# Fitting an antibody Fv to ribosomal protein uS9

This site on bacterial small ribosomal subunit protein uS9 mixes aromatic and aliphatic side chains with lysines, glutamates and glutamines. A binder has to cover the greasy groups while leaving their polar neighbours with partners, either its own or water. Every structure and binding outcome here is a computational estimate, and none has been measured.

Target sequence: MTKTGQNQDYTHAVGRRKTAVARVRIINDKSKGLNITVNGKDFKEYFPYFQWQETILAPLKVAGRENITISVRVAGGGQRGQADSVGHGISRALLKTDETLRPNLKKEKLLTRDSRKKERKKPGLKKARKAPQWSKR

Starting design: VH: QVQLVQSGAEVKKPGASVKVSCKAFGYTFTSYYIHWVRQAPGQGLEWVGWIYMAFTYTNYAQKFQGRVTMTRDTSISTAYMELSRLRSDDTAVYYCARSYSASTGLDIWGQGTMVTVSS VL: DIQMTQSPSSVSASVGDRVTIACRASESVENFLNWYQQRPGKAPQLLIYAASTLQSGVPSRFSGSGSGTDFTLTINSLQPEDFATYYCQQMYKMPATFGGGTKLEIK

Predicted starting complex, target first:
Amino acid sequence: MTKTGQNQDYTHAVGRRKTAVARVRIINDKSKGLNITVNGKDFKEYFPYFQWQETILAPLKVAGRENITISVRVAGGGQRGQADSVGHGISRALLKTDETLRPNLKKEKLLTRDSRKKERKKPGLKKARKAPQWSKR
Amino acid sequence: QVQLVQSGAEVKKPGASVKVSCKAFGYTFTSYYIHWVRQAPGQGLEWVGWIYMAFTYTNYAQKFQGRVTMTRDTSISTAYMELSRLRSDDTAVYYCARSYSASTGLDIWGQGTMVTVSS
Amino acid sequence: DIQMTQSPSSVSASVGDRVTIACRASESVENFLNWYQQRPGKAPQLLIYAASTLQSGVPSRFSGSGSGTDFTLTINSLQPEDFATYYCQQMYKMPATFGGGTKLEIK
């Protein structure tokens, strides 16, 4: 029997994209579900844009992590750069928790500062890990 | 063949809950989002929310926040939408539809499930 | 929320006509704009995604154009099966709102 356990281990990593910097903590707790906060807000509130939500969720999909608590402090850059830096930081933090993830994270280009969305073909099982990058900005 | 098959019509009283199922066939279920869209009789389409099939992660329209719960069971390739504290203006056809990404549309739709809320 | 305004709300046209349907977003949705067709009593079907990309299996008489806030669906040489209701939808910012619809009726 321990005191109420506030001594949670966490894994820290930094993600970067241009001038955006994300300080990511993966917190070991028993919380159910996916819990991601960015600058004190739910990440869907901070990034209400579907494509940025996809960017942030991509490393978790690769890792198969359904129950995880992540806290992020992000600064600098614009919204796209911040979302990319968060995805990058989460990828690096996940790698620290499980080095066996490296091949898949690298294959999806989630460990580089220049993260790019993977193109995916509509229905089928071919290269299921690729996603379209159709948006021109 | 790729398809989404929904559960049958439901008749409910105000204050009850309804749970609609959406079973996927012919594709990698966990690679897609399932969106729920409703249409009241004679009215347009209204987005309710989405759930990501790789893990239980959801995004609900604010109008339904607190009353809707979206879940999935990957072992049977089935998504669910539960709407609680039903009222008469929840009477609608409820559709499930899949999307691959933000840059693609809702390319496969279920046949719809009529939910009627009346006293 | 991003408001999607379609015009006209209804249009009467004859087989063989060219019809243009407009969709306007209250703020930029870039090219994250989809078009759907819904025949009476049926589920919607995807026609166009990413503003201008024709969904596989959709006849080439359908086309989409625009970006940002102003989008257009064009149907060249209407066919009898094209008399339906058409919806635009943005998928840029959640919630993924739909336009009010445009009912295309036979004249």

Numbering runs sequentially along each chain, without an antibody scheme, and binder residues carry the label VH or VL. Each design is compared with the parent, the best design up to that point.

At the start, target F50 lies among VH Y33, W50 and A102 and VL M91 and M94. CDR-H2 covers target L34, L57 and L60, while CDR-L3 pairs with the target backbone at P48 and F50.

## CDR-H2 and the neighbouring loops

Design 1 combines VH F55T, VH Y57E and VL Y49L, and it underperforms the parent in silico. Between them, the two CDR-H2 rings cover target L34, F43, L57 and L60, but neither replacement holds a steady contact. The Fv binds in a different pose, with framework residue VL L49 grazing target V62 to G64. Lost hydrophobic cover is a plausible cause, though the edits cannot be separated.

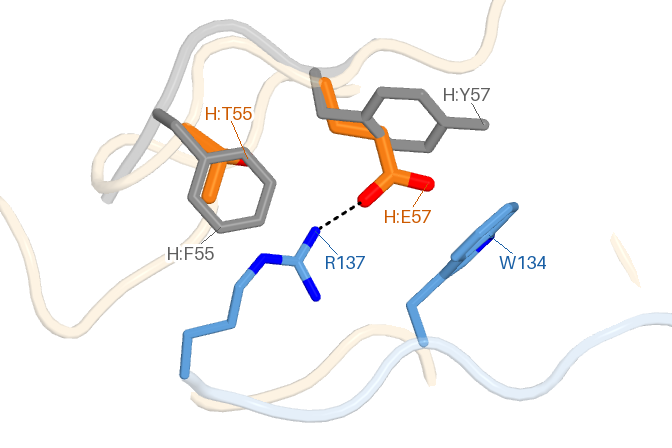
VH Y57E and F55T near target W134 and R137, with the parent laid onto the new pose, old side chains gray, new ones orange and target residues blue. Only one of the repeated predictions is pictured each time, with dashes for its possible hydrogen bonds; a bond that most other predictions lack is treated as absent in the text.

With VH Y52A, Y57F and A102K, design 2 underperforms in silico by a wide margin. In the parent, VH Y52 rests on target K61, VH Y57 hydrogen-bonds to target K44, and VH A102 in CDR-H3 fits against target F50 and Q51. The variant has no reliable pose, so its contacts cannot tell us which edit matters.

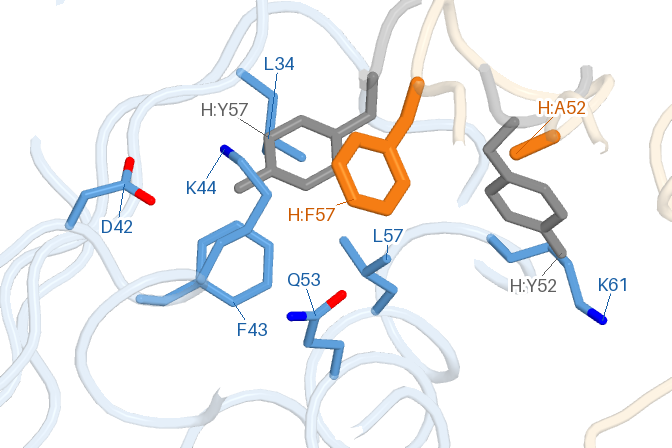
VH Y57F and Y52A with target L34, F43, K44, L57 and K61.

Design 3 carries VH F55I alone and outperforms the parent in silico. Phenylalanine reaches target L34, L57, L60 and E66, whereas isoleucine keeps only E66. As the pose shifts, however, VH Y33 meets target E54, VH Y52 meets target L57, and VH T56 hydrogen-bonds to target E66. The smaller hydrophobic side chain may let its neighbours settle better. This edit is carried forward.

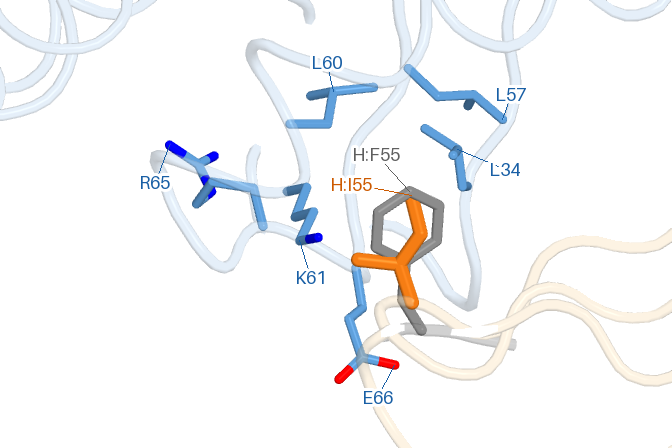
VH F55I among target L34, L57, L60 and E66.

VH S31L, VH A102I and VL F32Y together make design 4, which underperforms in silico. VH position 31 loses a faint contact with target K61, and VL Y32 now hydrogen-bonds to target Q51. VH I102 still touches target F50 and Q51 but gives up the backbone hydrogen bond to target E54, while VH Y33 and H35 leave target F50. Crowding by isoleucine could explain this, although it is not tested alone.

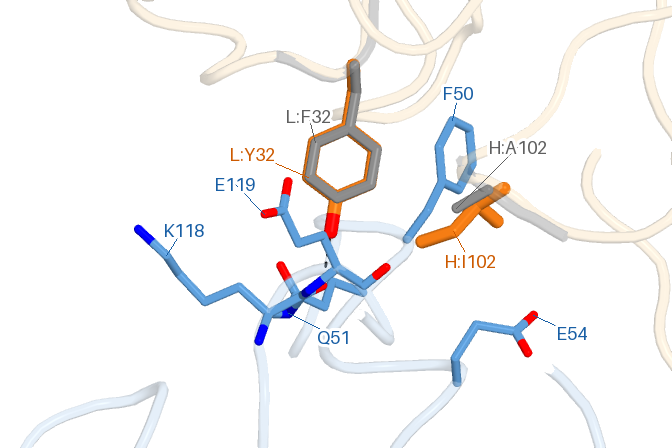
VH A102I and VL F32Y with target F50, Q51 and E54, the parent overlaid on the new pose.

Design 5, with VH I55W, VH S101V and VL Y92I, also underperforms in silico. Tryptophan adds target L34 and L57 to its contacts, valine sits more firmly on target E54, and VL I92 preserves the tyrosine's contacts. Yet the shifted pose breaks the hydrogen bond from VH T56 to target E66 and draws VH Y33 off target E54. Local gains seem to be paid for elsewhere.

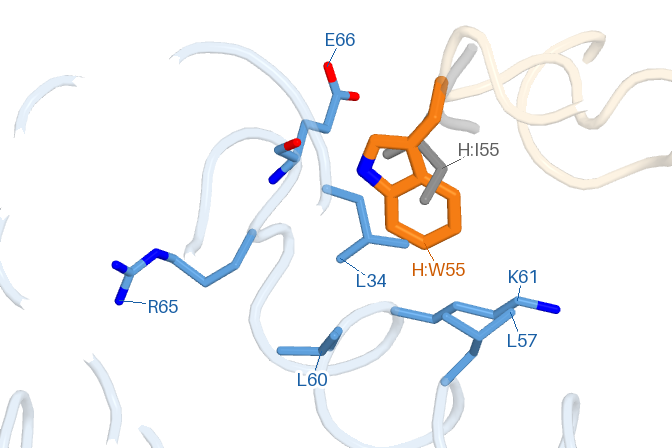
VH I55W with target L34, L57 and E66, the parent overlaid on the new pose.

The single edit VH Y52N leaves design 6 heavily underperforming in silico. Tyrosine lies against target L57, which asparagine hardly reaches. VH I55 picks up target L34, but VH T56 again loses its bond to target E66. A short polar amide is probably a poor substitute for a ring over this leucine.

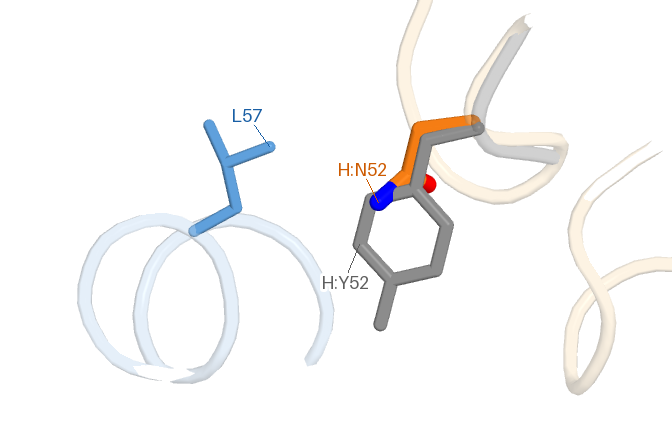
VH Y52N beside target L57, the parent overlaid on the new pose.

## Around target P48 to E54

Design 7 introduces VL K93T in CDR-L3 and underperforms in silico. Lysine, whose stem is nonpolar, lies along target P48 and Y49. Threonine keeps the latter contact and hydrogen-bonds to the backbone of target P48. Elsewhere, VH N59 loses target K44 and Q53, and VH H35 loses target F50, which may outweigh the new bond.

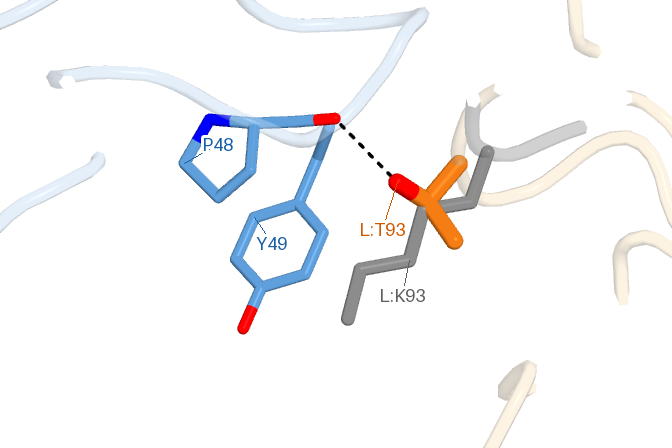
VL K93T beside target P48 and Y49.

In design 8, VH N59E underperforms the parent in silico. Glutamate stays against target K44 without forming a salt bridge, and the asparagine's hydrogen bond to target Q53 disappears. So does the backbone bond from VH T58 to target K44. Placing opposite charges close together does not ensure that they pair.

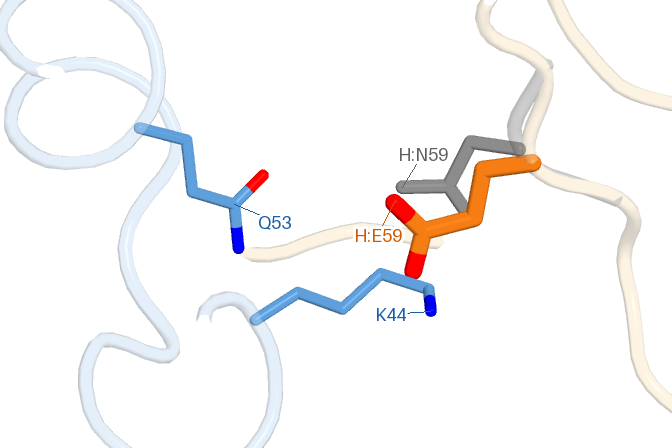
VH N59E with target K44 and Q53, the parent overlaid on the new pose.

Design 9 joins VH Y33L, VL F32E and VL M91V, and underperforms severely in silico. The original side chains together touch target F50, Q51 and E54. In the variant's different pose, leucine and valine have no lasting contact, and glutamate forms a salt bridge with target R65. The combination probably dismantles the pocket around target F50.

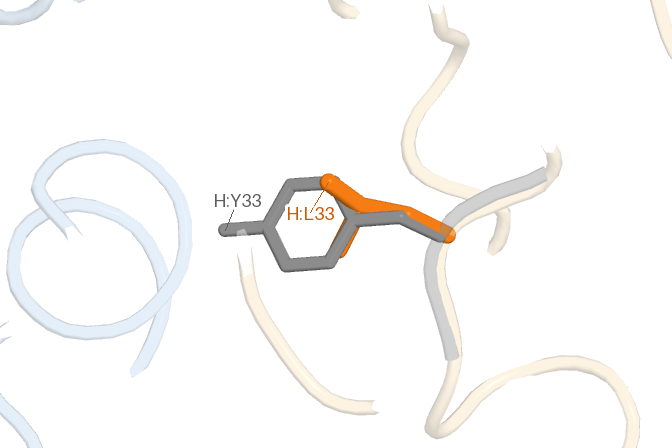
VH Y33L, the parent overlaid on the new pose, with no target residue near enough to draw.

VH A102R is the only edit in design 10, which greatly underperforms in silico. Alanine tucks against target F50 and Q51 while its backbone bonds to target E54, but with arginine no dependable pose emerges. Lysine and isoleucine here also belong to underperforming designs, suggesting that there is little spare room.

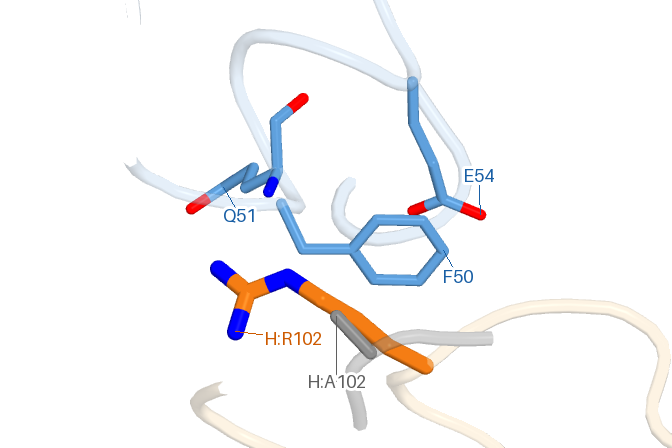
VH A102R with target F50, Q51 and E54.

## CDR-L3 and the VH contacts alongside it

Design 11 makes the edit VL M94V and outperforms the parent in silico. Valine retains both the backbone pairing with target P48 and the contact with target F50. The pose shifts so that VH W47 and VL A96 meet that ring as VH Y33 and H35 leave it, and VH Y52 leaves target L57. A shorter side chain may let the ring seat better between the domains. The parent now carries VH F55I and VL M94V.

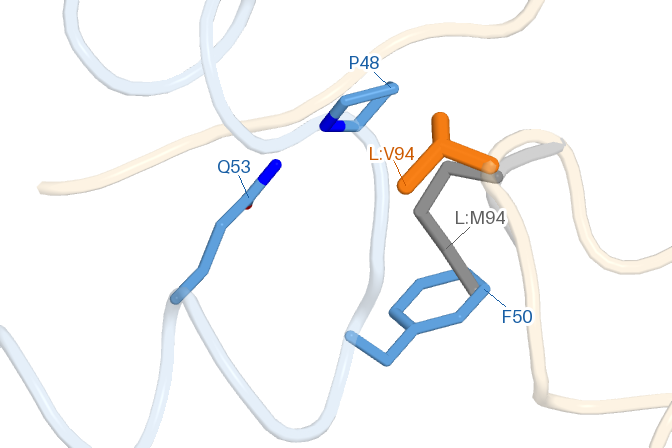
VL M94V with target P48, F50 and Q53, the parent overlaid on the new pose.

With VL Y92D, design 12 underperforms in silico. Aspartate keeps the contact with target Y49 and the backbone pairing with target F50. The pose shifts, but the contacts do not explain the result.

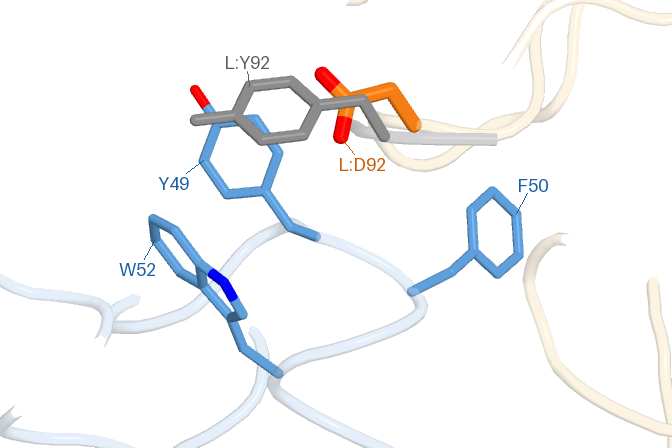
VL Y92D with target Y49, F50 and W52.

Design 13 brings together VH T58M, VL T53A and VL V94S, and it outperforms the parent in silico. VH M58 keeps the backbone bond to target K44, and VL position 53 has no steady contact before or after. VL S94 still touches target F50 but no longer pairs with target P48. In the shifted pose, VH Y33 hydrogen-bonds to target E54 and K61, and VH I55 reaches target L57. These gains may explain the improvement, though no single edit can take the credit. All three are carried forward.

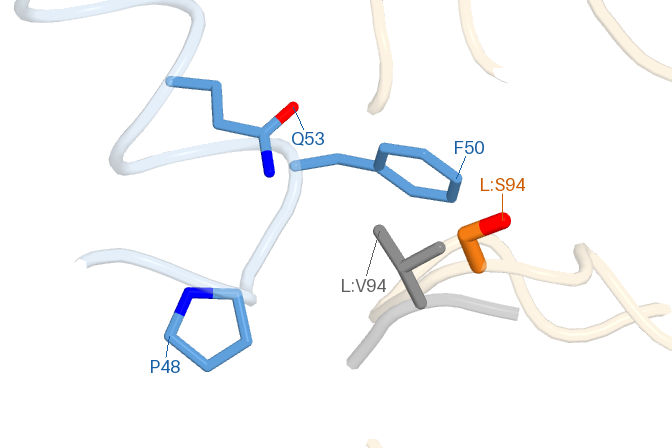
VL V94S with target P48, F50 and Q53.

VH Y52W, VH Y100D and VL E30P give design 14, which underperforms in silico. Tryptophan keeps target K61 and adds L57, while aspartate trades a glancing contact with target K126 for a salt bridge to K121. Proline, however, forfeits the hydrogen bond from VL E30 to target Q51 and its salt bridge with target R80. VH Y33 and Y57 also lose their bonds to target K61 and Q53, respectively. The polar losses plausibly outweigh the gains.

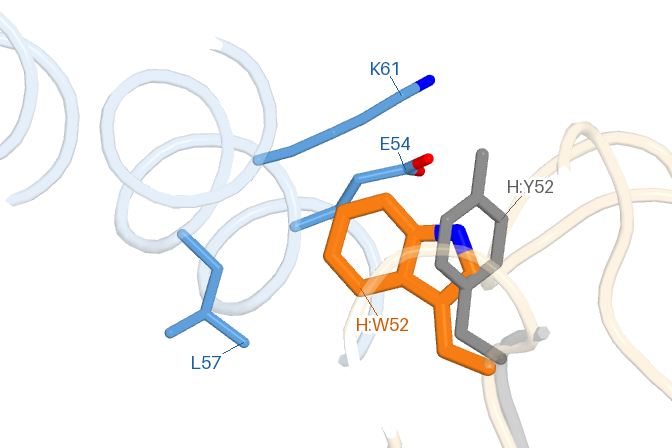
VH Y52W with target E54, L57 and K61, the parent overlaid on the new pose.

Design 15, with VL M91F, underperforms the parent in silico. Both side chains touch target F50, but with phenylalanine, VH W47 and N59 lose their hold on that ring. Flexible methionine may accommodate this shared pocket better than a rigid aromatic group.

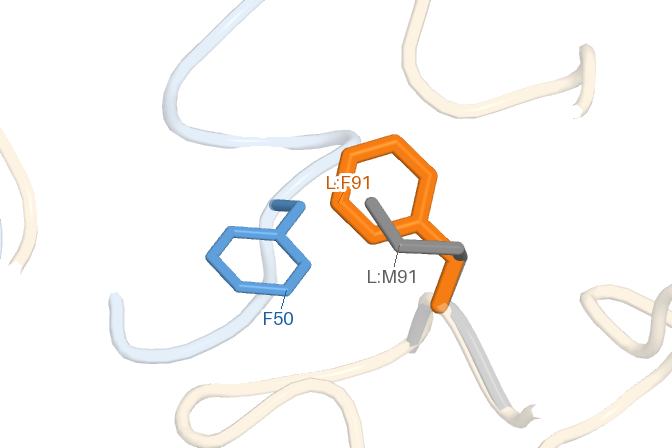
VL M91F beside target F50.

## The whole interface

The best design overall is design 13, which far outperforms the start in silico and has a confidently predicted interface. It differs from the start by VH F55I, VH T58M, VL T53A and VL M94S.

Final design: VH: QVQLVQSGAEVKKPGASVKVSCKAFGYTFTSYYIHWVRQAPGQGLEWVGWIYMAITYMNYAQKFQGRVTMTRDTSISTAYMELSRLRSDDTAVYYCARSYSASTGLDIWGQGTMVTVSS VL: DIQMTQSPSSVSASVGDRVTIACRASESVENFLNWYQQRPGKAPQLLIYAASALQSGVPSRFSGSGSGTDFTLTINSLQPEDFATYYCQQMYKSPATFGGGTKLEIK

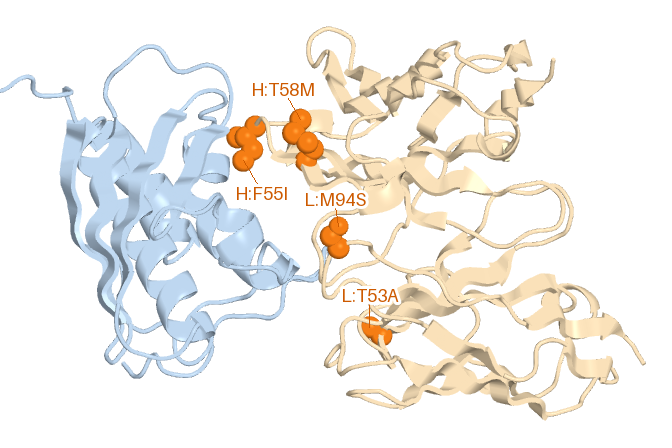
The final complex, with the target pale blue, the binder pale orange and side chains that differ from the start as orange spheres.

The predictions favor a pocket for target F50 built from both domains: VH W47, W50, N59 and A102 with VL M91, S94 and A96. Among the variants tried, it does best with tiny alanine at VH 102, flexible methionine at VL 91 and a small side chain at VL 94. Next to it, VL Y92 and K93 cover target Y49.

Over the surface around target L57 and K61, the predictions favor tyrosines at VH 52 and 57 and a medium-sized aliphatic residue at VH 55. They also favor partners for the polar rim: VH Y33 for target E54 and K61, neutral VH N59 for target Q53, VH R72 for target E66, and VL E30 for target Q51 and R80. Several of these roles rest on modelled contacts, without an isolating edit.

The edits to avoid, on these predictions, are bulk at VH 102, a short polar residue at VH 52, acids at VH 59 or VL 92, threonine at VL 93 and phenylalanine at VL 91. Side chains that let their neighbours stay seated on the target tend to fare better than those that only add contacts of their own.